# Designing an antibody Fv against a DUF2726 domain-containing protein

The target is a bacterial DUF2726 domain-containing protein.

Target sequence: MSEYDSENLMYALIKDLLKNEAFSKLDVISQQPLNSLICNFHKLSDEEAAYAKNPLTHIDFLIFSTIDKSPMLAIEVDGYAYHNDNIKQSQRDKLKDSVLEKYNIPLIRFSTTGSMEKEKLEKRLMELI

Starting Fv, numbered sequentially along each chain: VH: QVQLQESGPGLVKPSETLSLTCTVSGFSIDVVIWHWVRQAPGKGLEWLGVIQVFERPYYNTPFTSRLTISVDTSKNQFSLKLSSVTAADTAVYYCARMGVDKEDHWGQGTLVTVSS VL: EIVLTQSPDFQSVTPKEKVTITCRASQSVGYFLHWYQQKPDQSPKLLIKHADELESGIPSRFSGSGSGTDFTLTINSLEAEDAATYYCQQAYEYPLTFGQGTKLEIK

Predicted starting complex, target first:
Amino acid sequence: MSEYDSENLMYALIKDLLKNEAFSKLDVISQQPLNSLICNFHKLSDEEAAYAKNPLTHIDFLIFSTIDKSPMLAIEVDGYAYHNDNIKQSQRDKLKDSVLEKYNIPLIRFSTTGSMEKEKLEKRLMELI
Amino acid sequence: QVQLQESGPGLVKPSETLSLTCTVSGFSIDVVIWHWVRQAPGKGLEWLGVIQVFERPYYNTPFTSRLTISVDTSKNQFSLKLSSVTAADTAVYYCARMGVDKEDHWGQGTLVTVSS
Amino acid sequence: EIVLTQSPDFQSVTPKEKVTITCRASQSVGYFLHWYQQKPDQSPKLLIKHADELESGIPSRFSGSGSGTDFTLTINSLEAEDAATYYCQQAYEYPLTFGQGTKLEIK
Repeated sequence: MSEYDSENLMYALIKDLLKNEAFSKLDVISQQPLNSLICNFHKLSDEEAAYAKNPLTHIDFLIFSTIDKSPMLAIEVDGYAYHNDNIKQSQRDKLKDSVLEKYNIPLIRFSTTGSMEKEKLEKRLMELI
Repeated sequence: QVQLQESGPGLVKPSETLSLTCTVSGFSIDVVIWHWVRQAPGKGLEWLGVIQVFERPYYNTPFTSRLTISVDTSKNQFSLKLSSVTAADTAVYYCARMGVDKEDHWGQGTLVTVSS
Repeated sequence: EIVLTQSPDFQSVTPKEKVTITCRASQSVGYFLHWYQQKPDQSPKLLIKHADELESGIPSRFSGSGSGTDFTLTINSLEAEDAATYYCQQAYEYPLTFGQGTKLEIK
């Protein structure tokens, strides 16, 4: 396991955070298909729907309730996309954000250069429970 | 650095079960989605299926009755089992990480020959 | 399932020339079409994702275009190292499918 992989580091951080008794009813799944969280697509623009229906479109991490499997918080780690200056990738990121917002799934984004990710995540989760 | 390595017997008898393992290093298997692809000698690429930890696998239609893809998180491995093989299942088998917003990673492939 | 048909199946080309390979989908895949290069005894290598986005580390002589059902891979000035088989792949819906392949050889 690479210690420099921002996704691996975020996963470990999330698992450690969820050991807290306050979050005992929560768990995390990585690479959750976006389309699995959408019961209908009529709220979405054509472009949003095409993106969201793609079976390879995923959320990096989803924290969910173990009681009823409801989504609690989507977590995205933005790393290598900034290295490529890819306008189309940036537009797809905005599509993902818009889809999550339209379906009332909270989202937090982290950069690979950020600090205090655990504190930010803990605070966000405390607001949602 | 992510590395994927296929392993398993290179020779399988007809009607038996082909069993392969993909060992992942440099990356946690829990974090991404894993695919299997095969390529018969001199032929094109054929997608077999996909698995994510805690999700049901999705198998390509011709294989739904014979294919099992599974994950062993304790060993950081995922596996393929294909039952009731015939000569038509002779191929190079690849494990891979594929994604819309993520980098591709492929194993080097392993040849499995189905022969008496 | 979505069938991808490539054309041509085989092409023998002179270095420095422009090469065009087409891929036609049996139904719209939007922009979710990828191109792979495979050299003998090697794993497939991603060249172009989402129809026209050049993958990191791939030479700029490679380009892709198209959307919906009709897609094109272009090599603008063929190099000897580009001799390989090229596959299109749709990532619009499961099952994921590949084209039958286009083999390029150097004259």

All structures and effects on binding here are a computational model's presumably reasonable guesses, not measurements.

## VL F32L

Would the VL F32L variant be expected to bind less well than the starting design?

Yes, less well. Leucine keeps this CDR-L1 position hydrophobic but removes its aromatic ring. Neither design can be placed reliably on the target, so contacts cannot explain the loss. The start remains the working design.

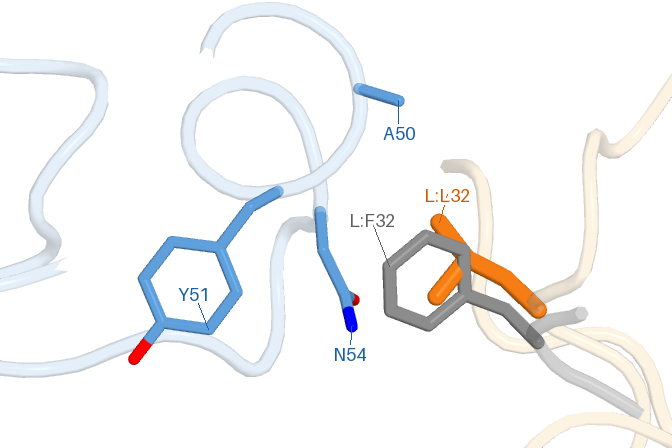
VL F32L near target A50, Y51 and N54, with the old side chain gray, the new one orange and target residues blue. Throughout, dashed lines are the polar contacts of just the one model drawn; the text follows the consensus of the predictions, so the two can differ.

## VL F32H

Is the Fv predicted to bind better with VL F32H?

No, worse. Histidine keeps a ring, but a smaller, more polar one. The pose is still uncertain, though both substitutions tried here suggest a preference for a large aromatic surface. VL F32 stays.

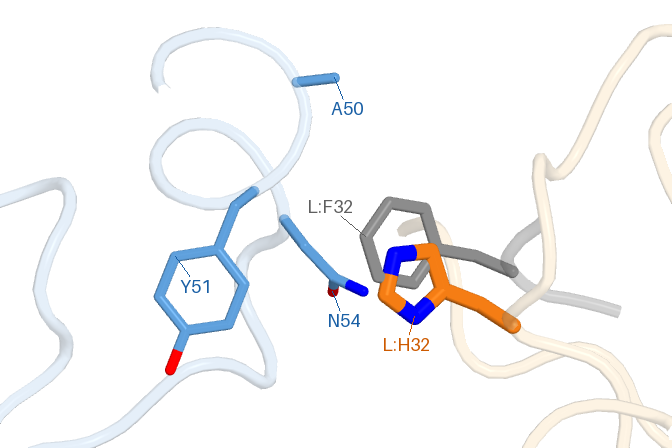
VL F32H near target A50, Y51 and N54.

## VH E55Y and VL E93D

Do VH E55Y and VL E93D reduce predicted affinity?

Yes, it seems to decrease, and neither is kept. CDR-H2 trades an acid for an aromatic ring, while an acid in CDR-L3 shortens. With no dependable pose, the cause is unclear.

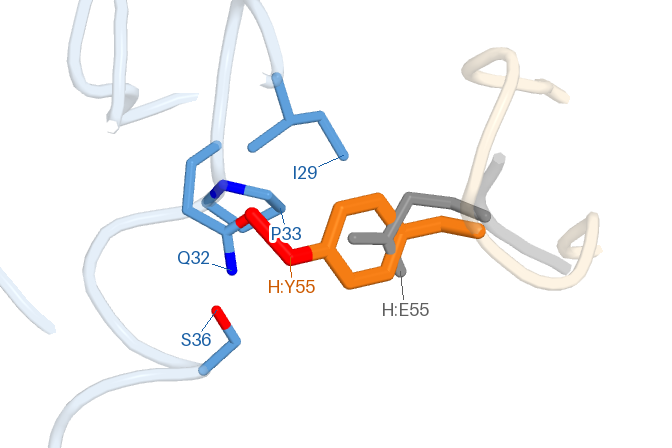
VH E55Y near target I29, Q32, P33 and S36.

## VH D30K and VH I33P

How do VH D30K and VH I33P alter modelled recognition of the target?

Recognition worsens, and the pair is dropped. One substitution reverses a charge in CDR-H1, and the other constrains its backbone. Either could do harm, but there are no reliable contacts to judge by.

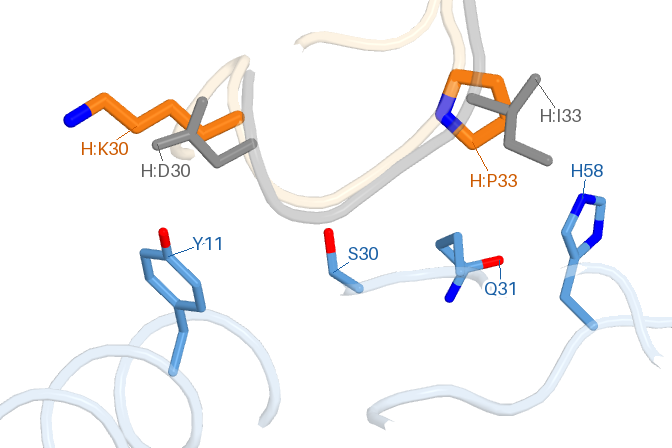
VH D30K and I33P near target Y11, S30, Q31 and H58.

## VH G99H and VL F32W

Would a variant with VH G99H and VL F32W be expected to bind less well than the working design?

No, it is predicted to bind better, and it becomes the working design. A well-defined pose now appears. In CDR-H3, VH H99 hydrogen-bonds to target Q31, where glycine has no side chain to offer. VL W32 rests against target Y51 and N54, which fits a preference for a large ring, although the gain cannot be assigned to either substitution alone.

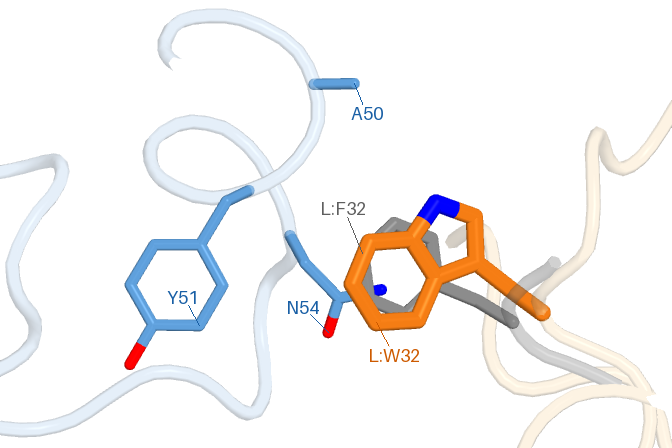
VL F32W near target A50, Y51 and N54.

## VH K102D

Does VH K102D improve predicted binding?

No, it makes it far worse. VH K102, in CDR-H3, lies against target E3 and forms salt bridges with target E7 and D60. Aspartate presumably replaces that attraction with repulsion, and the Fv no longer has a clear placement. The lysine stays.

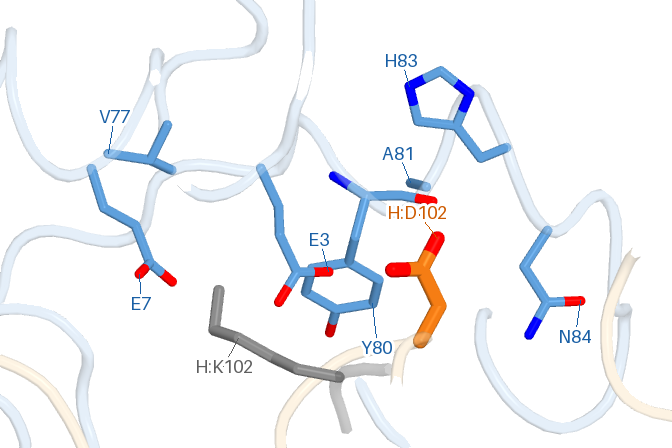
VH K102D, laid onto the earlier design's pose, near target E3, E7, V77, Y80, A81, H83 and N84.

## VH S28L and VH Q52E

Do VH S28L and VH Q52E lower computed affinity?

No, it seems to increase, and both are carried forward. In CDR-H1, VH L28 keeps the backbone hydrogen bond to target N8 and adds contact with target Y11. In CDR-H2, VH Q52 touches target Q31 and hydrogen-bonds to the backbone of target S30 and Q31. VH E52 instead touches and hydrogen-bonds to target H58, a natural partner for a carboxylate.

Either change may be what outweighs the loss of two links to target E3: a salt bridge from VH R97 and a backbone hydrogen bond from VH E103.

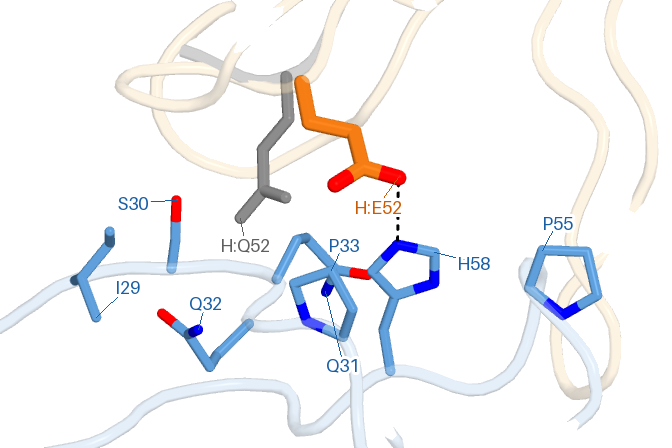
VH Q52E near target I29, S30, Q31, Q32, P33, P55 and H58.

## VH V53N and VH D101S

What do VH V53N and VH D101S do to predicted recognition?

It worsens, so both are discarded. VH D101, in CDR-H3, hydrogen-bonds to target Y51 and Q89 and forms a salt bridge with target K96, whereas serine only grazes target E3 and Q89.

That loss probably costs more than is saved by removing an acid near target D93. Closer contact from VH N53 to target I29, and a new one from VH E103 to target Y4, do not rescue the pair.

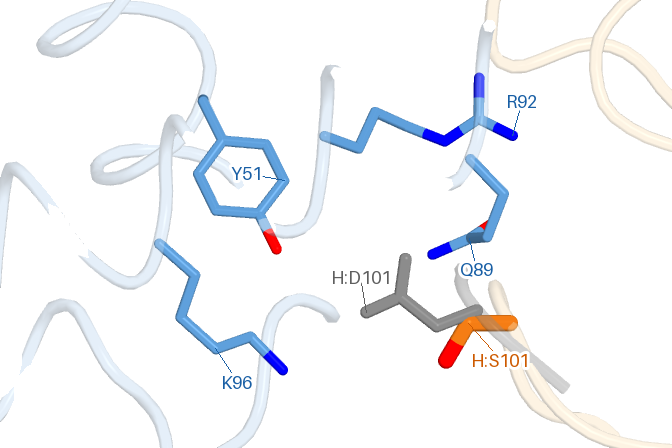
VH D101S near target Y51, Q89, R92 and K96.

## VH V32M and VL H50Y

Would VH V32M with VL H50Y be expected to weaken binding?

Yes, and the working design stands. VH V32, in CDR-H1, sits against target Y4, while the longer methionine loses that contact and only brushes target E7 and Q31. Either ring at VL 50, in CDR-L2, meets target R92. The methionine is thus the likelier cause, though it is not tested alone.

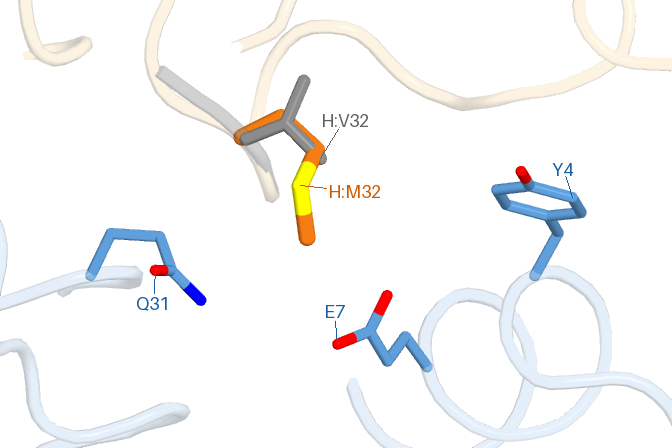
VH V32M near target Y4, E7 and Q31.

## VH K102D and VH H105F

Is the Fv predicted to bind better with VH K102D and VH H105F?

No, far worse, and neither is kept. In the working design, VH K102 forms salt bridges with target E3, E7 and D60 and hydrogen-bonds to the backbone of target V77. VH H105 touches target Y4 and makes a hydrogen bond to it that a phenylalanine side chain cannot. The variant's pose is unreliable, and the earlier round with VH K102D suggests that charge reversal is enough to explain this.

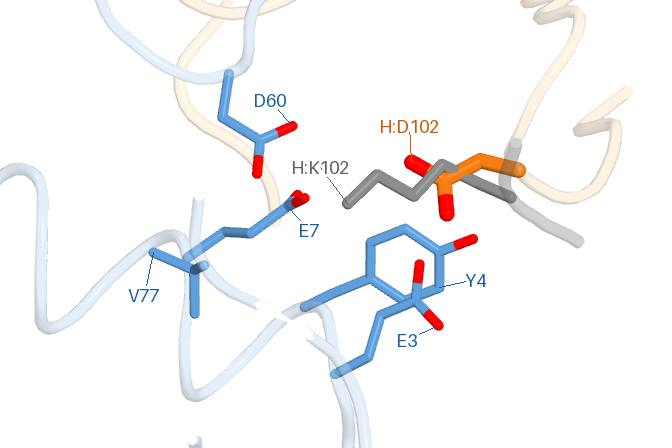
VH K102D near target E3, Y4, E7, D60 and V77.

## VH M98F

Does VH M98F reduce modelled affinity?

No, it seems to increase greatly, and the substitution joins the working design. Methionine at this CDR-H3 position scarcely reaches target L56, but phenylalanine presses against it. A rigid, hydrophobic ring suits leucine and may also settle the nearby loops: VH V100 gains contact with target N54 and T57, and VH V53 with target Q32, although VH I33 loses target H58.

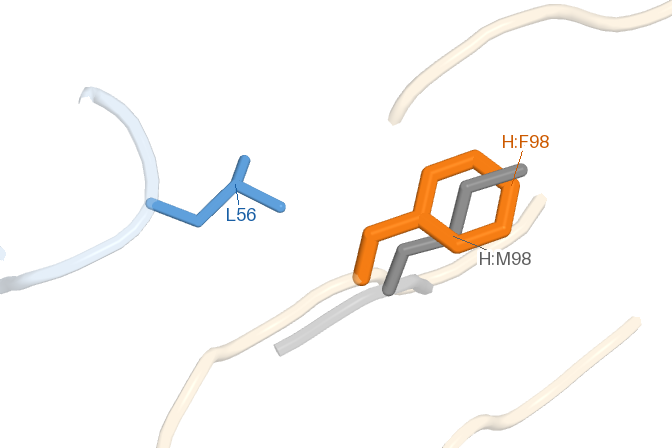
VH M98F beside target L56.

## VL Y94M

How does VL Y94M change predicted recognition?

Recognition worsens, so tyrosine stays. Its ring in CDR-L3 covers target P55 and L56, while methionine reaches only P55, suggesting that the broad surface matters.

Other contacts shift too. VH R97, H99 and V100 lose their links to target E7, Q31 and Y51, respectively. New links from VH D101, VH H105 and VL A91 to target R92, Y4 and L56 apparently do not compensate.

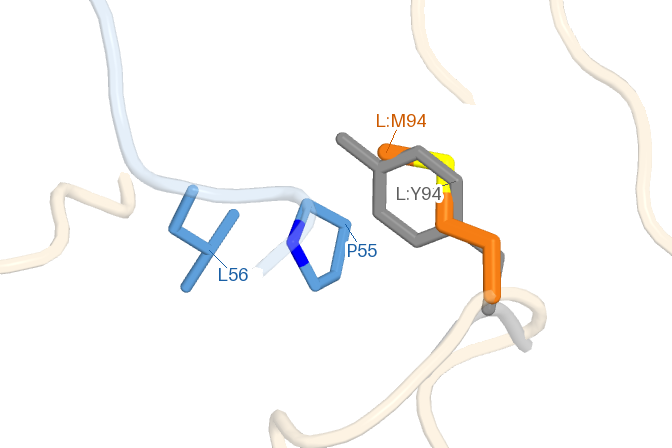
VL Y94M near target P55 and L56.

## VH F54S

Would the VH F54S variant be expected to bind less well than the working design?

No, about as well. VH F54, in CDR-H2, leans on target I29. Serine makes no lasting contact, and VH V53 also loses target Q32, so these contacts seem to contribute little. The substitution is not adopted.

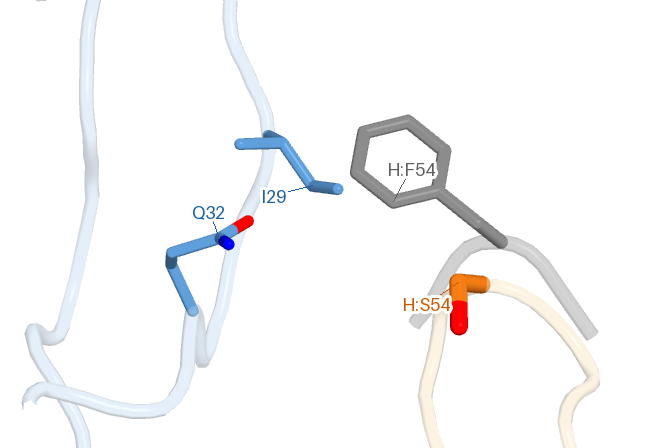
VH F54S near target I29 and Q32.

## VH L28N

Is computed binding better with VH L28N?

No, about the same, and leucine stays. Asparagine preserves both the backbone hydrogen bond to target N8 and the contact with target Y11, so a hydrophobic side chain seems unnecessary here. VH V53 again loses target Q32 at no evident cost.

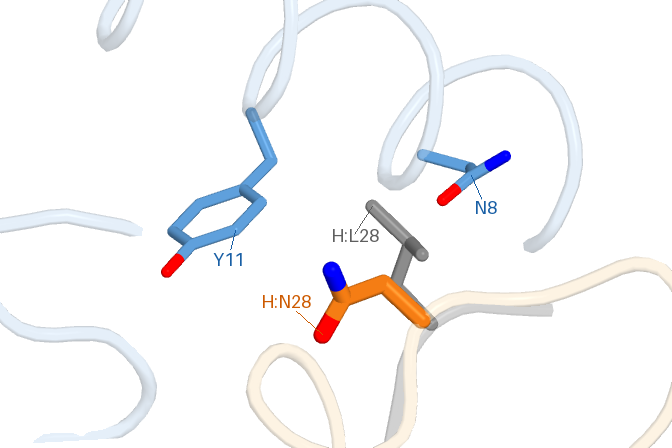
VH L28N near target N8 and Y11.

## The final design and what the target favors

The best design carries VH S28L, Q52E, M98F and G99H with VL F32W, and is predicted to bind far better than the start.

Final sequence: VH: QVQLQESGPGLVKPSETLSLTCTVSGFLIDVVIWHWVRQAPGKGLEWLGVIEVFERPYYNTPFTSRLTISVDTSKNQFSLKLSSVTAADTAVYYCARFHVDKEDHWGQGTLVTVSS VL: EIVLTQSPDFQSVTPKEKVTITCRASQSVGYWLHWYQQKPDQSPKLLIKHADELESGIPSRFSGSGSGTDFTLTINSLEAEDAATYYCQQAYEYPLTFGQGTKLEIK

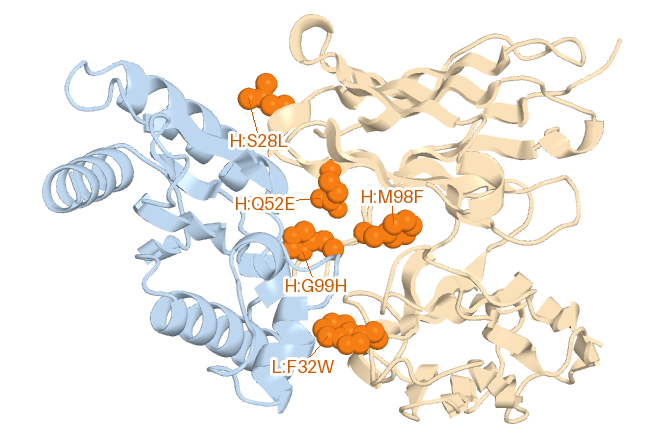
The final complex, with the target pale blue, the Fv pale orange and side chains that differ from the start as orange spheres.

The predictions favor an interface centered on CDR-H3. The clearest preferences are lysine at VH 102, facing target E3, E7 and D60, and phenylalanine at VH 98, against target L56. Tyrosine at VL 94 extends that aromatic cover to target P55.

Paired substitutions give less direct support to tryptophan at VL 32 against target Y51 and N54, histidine at VH 99 for target Q31, and glutamate at VH 52 for target H58. The same holds for aspartate at VH 101 by target K96 and compact valine at VH 32 by target Y4. VH 28 tolerates asparagine, and VH 54 serine.

Above all, the predictions argue against an acid at VH 102. They also disfavor methionine in place of the rings at VH 98 and VL 94, smaller side chains at VL 32 and, probably, removing the carboxylate at VH 101.